# Mutating a nanobody against a limonene-1,2-epoxide hydrolase domain protein

The target is a limonene-1,2-epoxide hydrolase domain-containing protein from Pseudomonadota.

Target sequence: MSANTQVVMDFVDAWNARDFDRIMSFFDEDSFYHNLPMDPVTGTAAIRGVLEAFFNSASDIDWVVHAISETADGTVLTERSDKFLINRQWMTLPVMGAFEMDGNIIRKWRDYFDLKTFESEMARVSA

Starting nanobody, numbered sequentially along the chain: QVKLEESGGGLVQAGGSLRLSCAASGSTGDIYDMGWFRQAPGKEREFVADISFKKDKTYYADSVKGRFTIYRDNYKNTVYLQMNSLKPEDTAVYYCNADLEYSVDEYWGQGTQVTVSS

Structure prediction before any mutation:
Amino acid sequence: MSANTQVVMDFVDAWNARDFDRIMSFFDEDSFYHNLPMDPVTGTAAIRGVLEAFFNSASDIDWVVHAISETADGTVLTERSDKFLINRQWMTLPVMGAFEMDGNIIRKWRDYFDLKTFESEMARVSA
Amino acid sequence: QVKLEESGGGLVQAGGSLRLSCAASGSTGDIYDMGWFRQAPGKEREFVADISFKKDKTYYADSVKGRFTIYRDNYKNTVYLQMNSLKPEDTAVYYCNADLEYSVDEYWGQGTQVTVSS
Repeated sequence: MSANTQVVMDFVDAWNARDFDRIMSFFDEDSFYHNLPMDPVTGTAAIRGVLEAFFNSASDIDWVVHAISETADGTVLTERSDKFLINRQWMTLPVMGAFEMDGNIIRKWRDYFDLKTFESEMARVSA
Repeated sequence: QVKLEESGGGLVQAGGSLRLSCAASGSTGDIYDMGWFRQAPGKEREFVADISFKKDKTYYADSVKGRFTIYRDNYKNTVYLQMNSLKPEDTAVYYCNADLEYSVDEYWGQGTQVTVSS
């Protein structure tokens, strides 16, 4: 219902629509993206590289938001299942995410997930 | 736990048809999708068809498009694979598969044999 939660839902919708230009429109040079098991990246070029690898691996995408909330200081928290159709199989990554917003720009995005789960799911769908 | 039970396999002449069924039982409320894979002797398991319960979309391997149709009963946790214009290369054990919405757990049936004679 809040403006910030709506921007994050619009970002999820861009993934589900497979609209990569729209996905990238949520970031600028100062945007920070961190998949916690890995190193963070900053700026649109580095963010594009990471997101493009995920985007291009899948023939369909379904990020399922199970819960969404906003903290008192405007950070959006999400519980998600990020599903990617890879080699005709759904790869599923359970994720908790935090989004610090600056209007329509994602200022900081942190995704918390289990690395072994990610590796096992990728191996399963690549077999 | 989810249990999957396939039925409908058998012997059929080339050009014929079969309908496979897969019934899910147990804790079925979290099922995201159900689908079919097949494995011929000496070959790797390959994808055949899938239906997403949430997206209400179907997906097919190129080798079966136009011949096979996957669909579900909206009031049961059962999916069907209608297989038409069967060819000898469709001979395989067909496995039902289900994935869950909230976890990486997946479930497999025990398989049903489809044999297409020339």

All structures and binding outcomes here come from computation, and none has been measured.

## 1. Y32R/Y59L

The binder's Y32, in CDR1, hydrogen-bonds to target D62 and packs against D62, K83 and W90. Y59, in CDR2, hydrogen-bonds to target D60 and touches L85 and W90.

The mutant's engagement with the target is predicted to fade sharply. No reliable pose emerges, so neither tyrosine's loss can be singled out. The starting design remains the current lead.

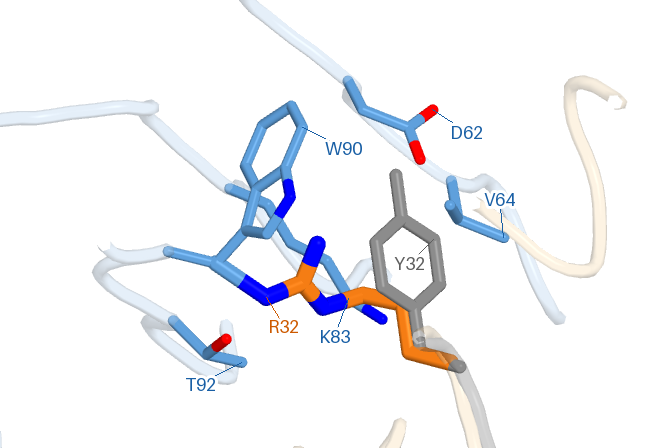
Y32R near target D62, K83 and W90, with the old side chain gray, the new one orange and target residues blue. These views use one predicted model apiece and draw its polar contacts as dashes; some don't hold up in repeat predictions, and the text doesn't count them.

## 2. L100G/Y102R

In CDR3, L100 hydrogen-bonds through its backbone to target K83, and Y102 rests on target H66.

Relative to the current lead, L100G/Y102R greatly strengthens the predicted association and is carried forward. G100 keeps the backbone bond. R102 still meets H66, adding a salt bridge to target E79 and a backbone bond to S81, while the binder's K54 reaches target V64. The new charge pair plausibly helps, though glycine may also let the loop settle.

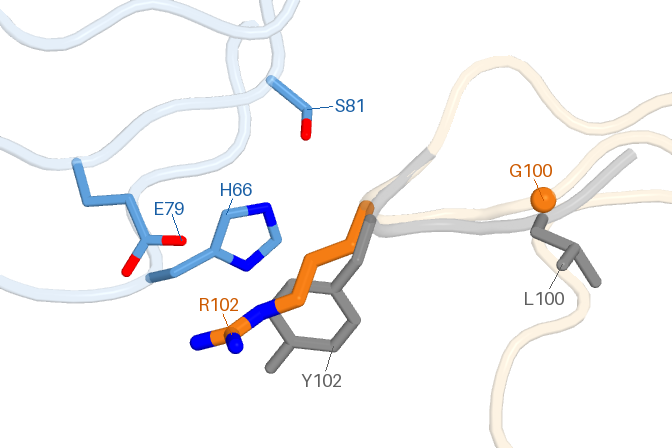
L100G/Y102R with target H66, E79 and S81.

## 3. E101S/R102Y

E101, in CDR3, touches target V64 and bonds through its backbone to S81 and K83. R102 pairs with target E79 and lies against H66.

The expected effect is that binding gets weaker. Both positions keep their backbone bonds, and tyrosine still meets H66, but the V64 contact and E79 salt bridge disappear. Backbone pairing apparently cannot make up for these side chains.

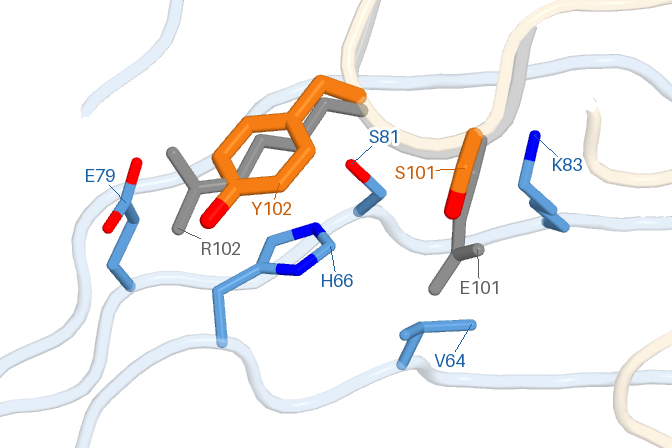
E101S/R102Y among target V64, H66, E79, S81 and K83.

## 4. G100Y/E101R

The binder's G100 and E101 both make backbone bonds to target K83, and E101 also contacts S81 and V64.

Modelled engagement falls steeply, and the mutant has no dependable pose. Added bulk at 100 or reversed charge at 101 could disturb this closely fitted stretch of CDR3.

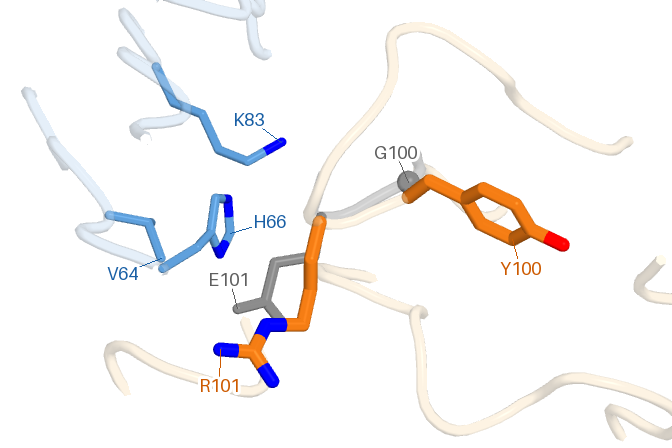
G100Y/E101R beside target V64, H66 and K83.

## 5. K57L

K57, in CDR2, forms a salt bridge with target D60.

Compared with the current lead, K57L greatly weakens the computed association. Leucine only grazes D60, and the binder's E106 stops packing against target R124. A hydrocarbon side chain cannot pair with a carboxylate, which probably explains the cost.

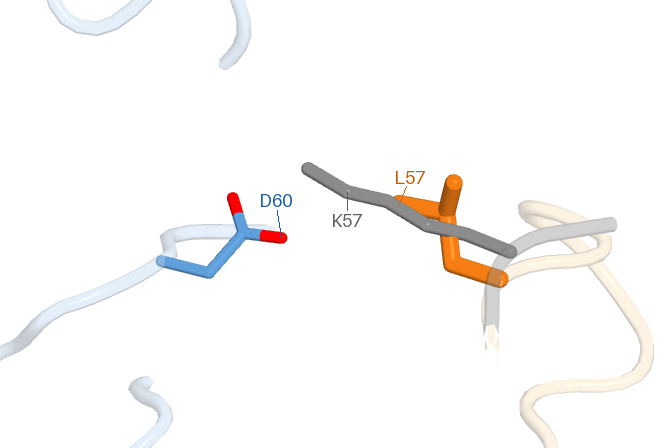
K57L next to target D60.

## 6. R102N

The binder's R102 lies against target H66, pairs with E79 and makes a backbone bond to S81.

The predicted effect is much weaker binding, with no trustworthy placement on the target. Asparagine is short and neutral, so it presumably offers neither arginine's packing surface nor its charge.

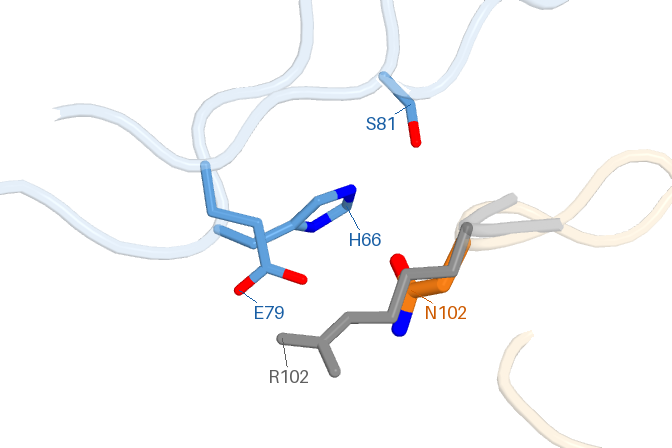
R102N with target H66, E79 and S81.

## 7. K55R/E106R

K55, in CDR2, forms a salt bridge with target D60, bonds to the I61 backbone and touches D62 and W90. E106, in CDR3, pairs with target R124.

Engagement is predicted to intensify, and this mutant becomes the current lead. R55 keeps the I61 bond and bridges both target D60 and D62, although the binder's K54 slips off V64. R106 touches R124, putting like charges together. The broad guanidinium group at 55 may outweigh that repulsion, but the mutations are not tested separately.

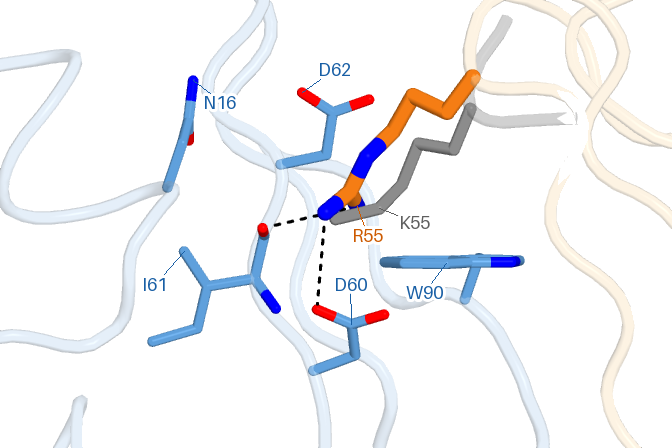
K55R among target N16, D60, I61, D62 and W90.

## 8. Y32F/D50E

The binder's Y32 hydrogen-bonds to target D62, while D50, in CDR2, hydrogen-bonds to target W90.

Against the current lead, the pair weakens the modelled association considerably. F32 preserves the ring's packing but loses the hydrogen bond, and E50 still bonds to W90. The missing hydroxyl is a plausible cause, though the longer glutamate could add strain.

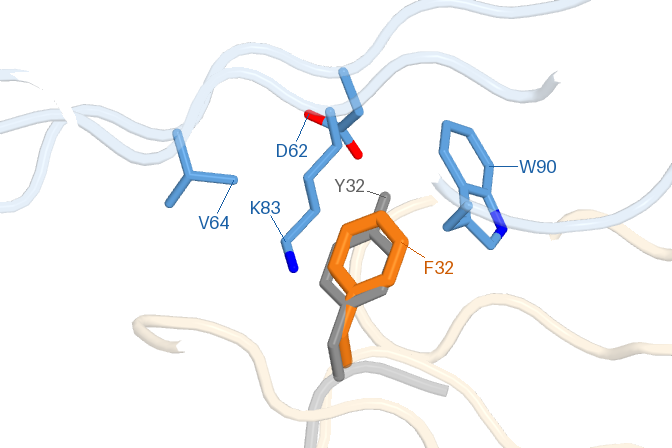
Y32F with target D62, V64, K83 and W90.

## 9. D99Y/E101W

In CDR3, D99 only brushes target W90. E101 packs against target V64 and H66 and makes backbone bonds to S81 and K83.

Binding is expected to get much weaker. No convincing pose is found, so crowding by the two large rings is only a guess.

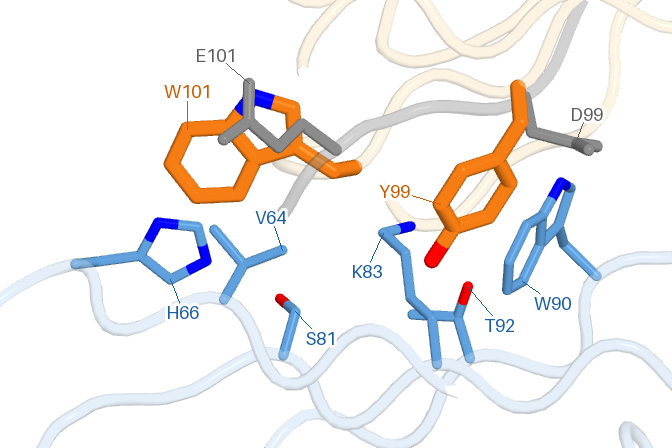
D99Y/E101W laid onto the earlier design's pose, with target V64, H66, S81, K83 and W90.

## 10. R55S/D99F

The binder's R55 bridges target D60 and D62, whereas D99 has only marginal contact with target W90.

Predicted engagement drops heavily. The nanobody adopts a different pose, with S55 at target E29 and D30, and F99 against target F32 and K108. These contacts probably reflect a lost hold on the original site more than a useful alternative.

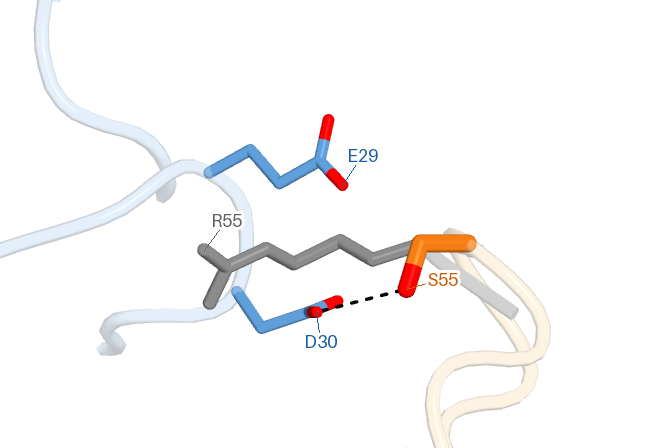
R55S near target E29 and D30, with the old binder laid onto the new pose.

## 11. Y32S/G100D

The binder's Y32 sits against target D62, K83 and W90, and G100 bonds to that same lysine through its backbone.

Relative to the current lead, the computed association is far weaker. S32 hydrogen-bonds to K83 but loses the ring packing and the D62 bond. D100 keeps its backbone bond, yet binder E101 and R102 lose theirs to K83 and S81, respectively. A new bond from E101 to target H66 apparently cannot compensate.

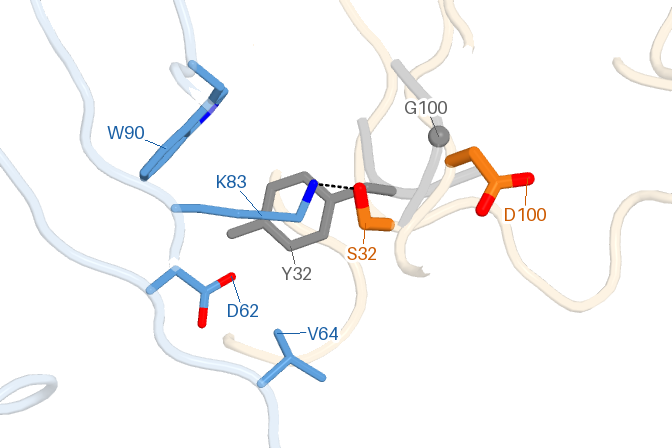
Y32S/G100D beside target D62, V64, K83 and W90.

## 12. Y59F/G100A

The binder's Y59 hydrogen-bonds to target D60 and packs against D60, L85 and W90. G100 contributes its backbone bond to target K83.

The predicted effect is weaker binding. A100 retains that bond, but F59 touches only L85, and framework F37 leaves target Q89. The tyrosine hydroxyl may position the ring, although alanine could share the blame.

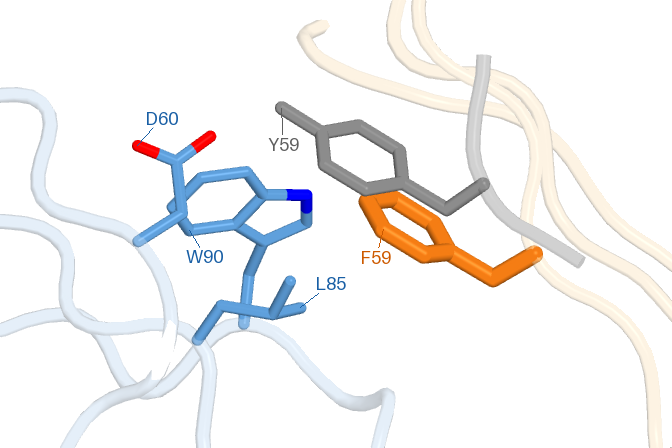
Y59F with target D60, L85 and W90.

## 13. R55F

The binder's R55 engages target D60, D62 and the I61 backbone.

This mutant's modelled engagement fades markedly. Phenylalanine packs against D62 and W90 but makes no polar bonds, and binder Y59 loses its D60 bond and W90 contact. Although binder K54 picks up a salt bridge to D62, this acidic patch seems to need a positive hydrogen-bond donor at 55.

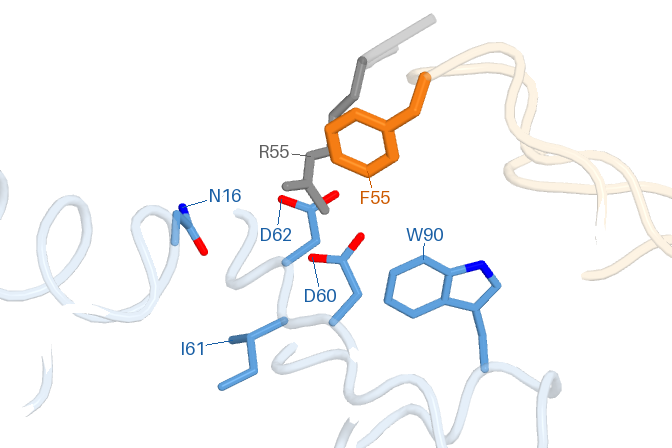
R55F among target N16, D60, I61, D62 and W90.

## 14. M34V/R102Y

M34, in CDR1, has no lasting target contact, while R102 meets target H66, E79 and S81.

Compared with the current lead, M34V/R102Y weakens the predicted association. V34 likewise makes no steady contact, and Y102 keeps only the H66 packing. As in mutant 3, losing the E79 salt bridge is a likely cause, though an indirect effect of valine is possible.

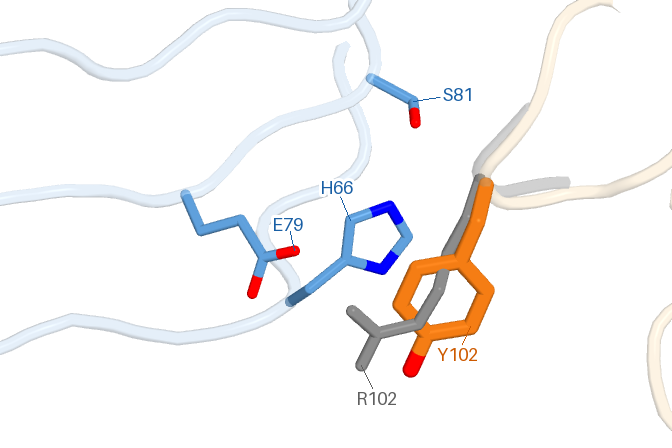
R102Y beside target H66, E79 and S81.

## 15. K54R

K54, in CDR2, now makes only glancing contact with target V64.

The expected effect is that binding gets stronger, and K54R joins the current lead. Arginine packs against V64 and forms a salt bridge with target D62. Its longer reach probably lets it share this carboxylate with binder R55.

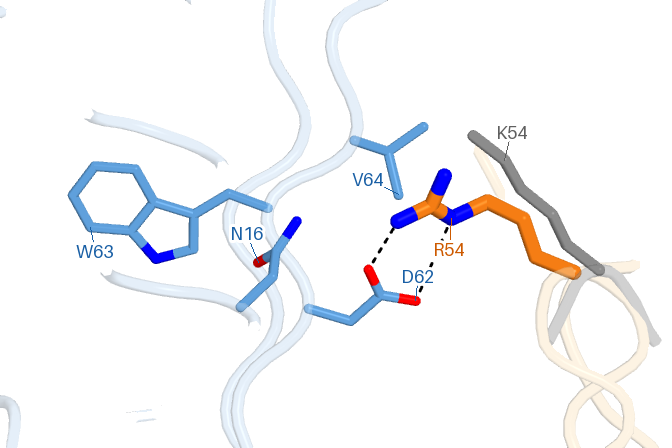
K54R with target N16, D62, W63 and V64.

## 16. S103N/V104M

In CDR3, S103 skims target K83 and T92, and V104 rests against target T92, P94 and E121.

Engagement is predicted to fade. N103 makes no steady contact, and M104 trades T92 for target T117, while binder R106 gains a salt bridge to E121. Compact valine may fit better, but the contacts do not clearly explain the result.

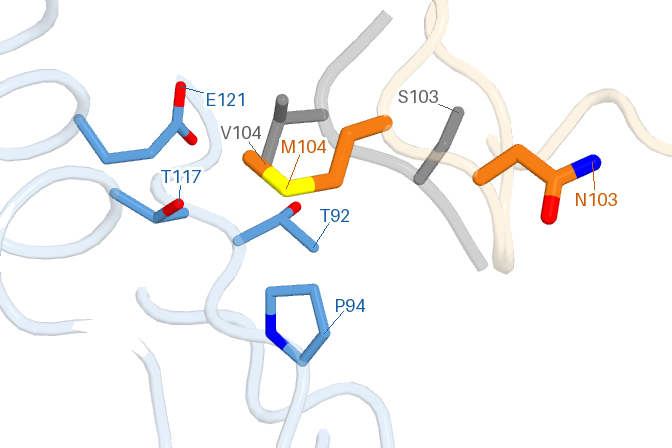
S103N/V104M near target T92, P94, T117 and E121.

## 17. Y59F

This mutation removes only the hydroxyl that links binder Y59 to target D60, beside the ring's contacts with L85 and W90.

Relative to the current lead, Y59F weakens the modelled association. F59 touches target L85 and R88, while binder F37 loses its Q89 contact and D50 its W90 bond. Binder S52, R54 and R55 gain contacts, apparently too little to compensate. The hydroxyl seems to keep the surrounding interface aligned.

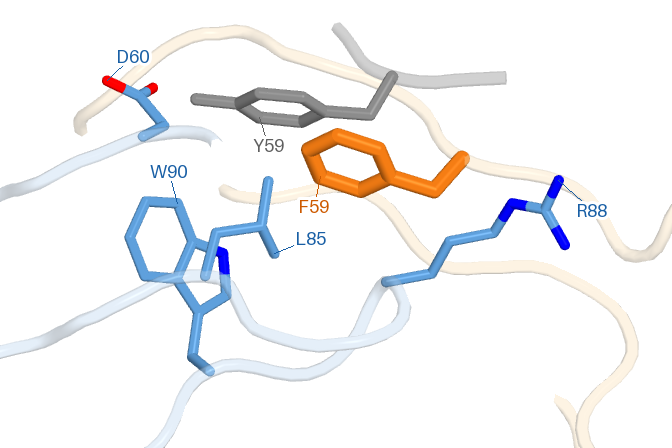
Y59F among target D60, L85, R88 and W90.

## 18. Y32M

The binder's Y32 hydrogen-bonds to target D62 and lays its ring against D62, K83 and W90.

The computed effect is much weaker binding. Methionine touches only K83. Binder E101 loses its V64 contact and K83 bond, and R102 its S81 bond, although R106 gains bonds to target W90 and E121. Tyrosine therefore appears to support the seating of CDR3 as well as making its own contacts.

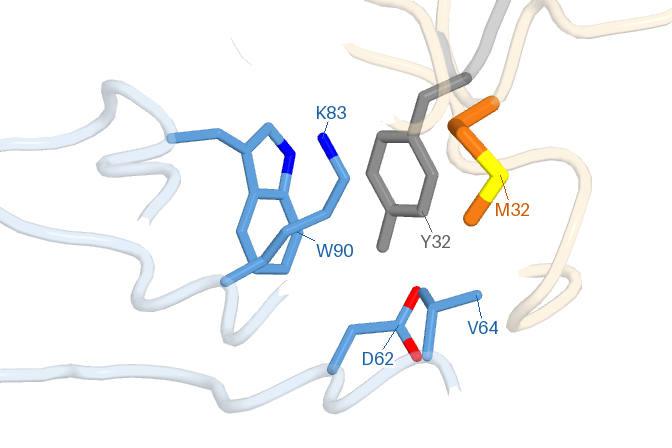
Y32M with target D62, V64, K83 and W90.

## What this target wants

The best design carries K54R/K55R/L100G/Y102R/E106R and is predicted to bind far more strongly than the starting nanobody, with a confidently modelled interface.

Final sequence: QVKLEESGGGLVQAGGSLRLSCAASGSTGDIYDMGWFRQAPGKEREFVADISFRRDKTYYADSVKGRFTIYRDNYKNTVYLQMNSLKPEDTAVYYCNADGERSVDRYWGQGTQVTVSS

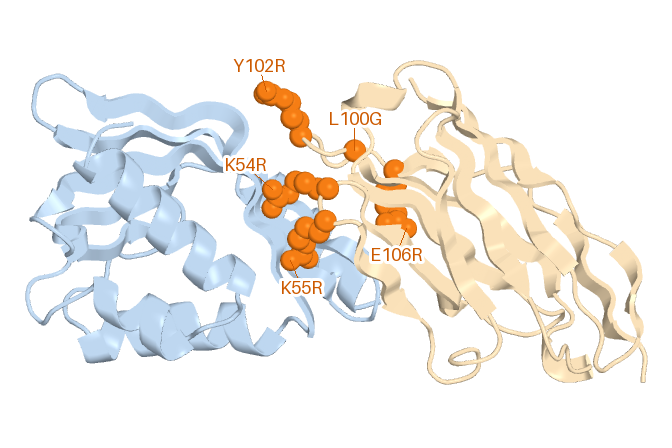
The final complex, with the target pale blue, the binder pale orange and side chains that differ from the start as orange spheres.

The predictions favor positive side chains facing the target's acidic residues: arginines at binder 54 and 55 and lysine at 57 around target D60 and D62, and arginine at 102 for target E79. R106 is less well supported, since it arrives together with R55 and sits beside a like charge.

They also favor tyrosine at binder 32 and 59, where each ring packs against target W90 and each hydroxyl can bond to an aspartate. In CDR3, the preferred G100, E101 and R102 hold their backbone against target S81 and K83, while V104 covers T92 and P94. Framework contacts with target R88 and Q89 complete the interface, though no mutation tests them directly.

The modelled results argue against neutralizing binder positions 55, 57 or 102, replacing either tyrosine, or loading positions 99 to 101 with bulky residues. New contacts elsewhere repeatedly fail to offset the loss of these central interactions.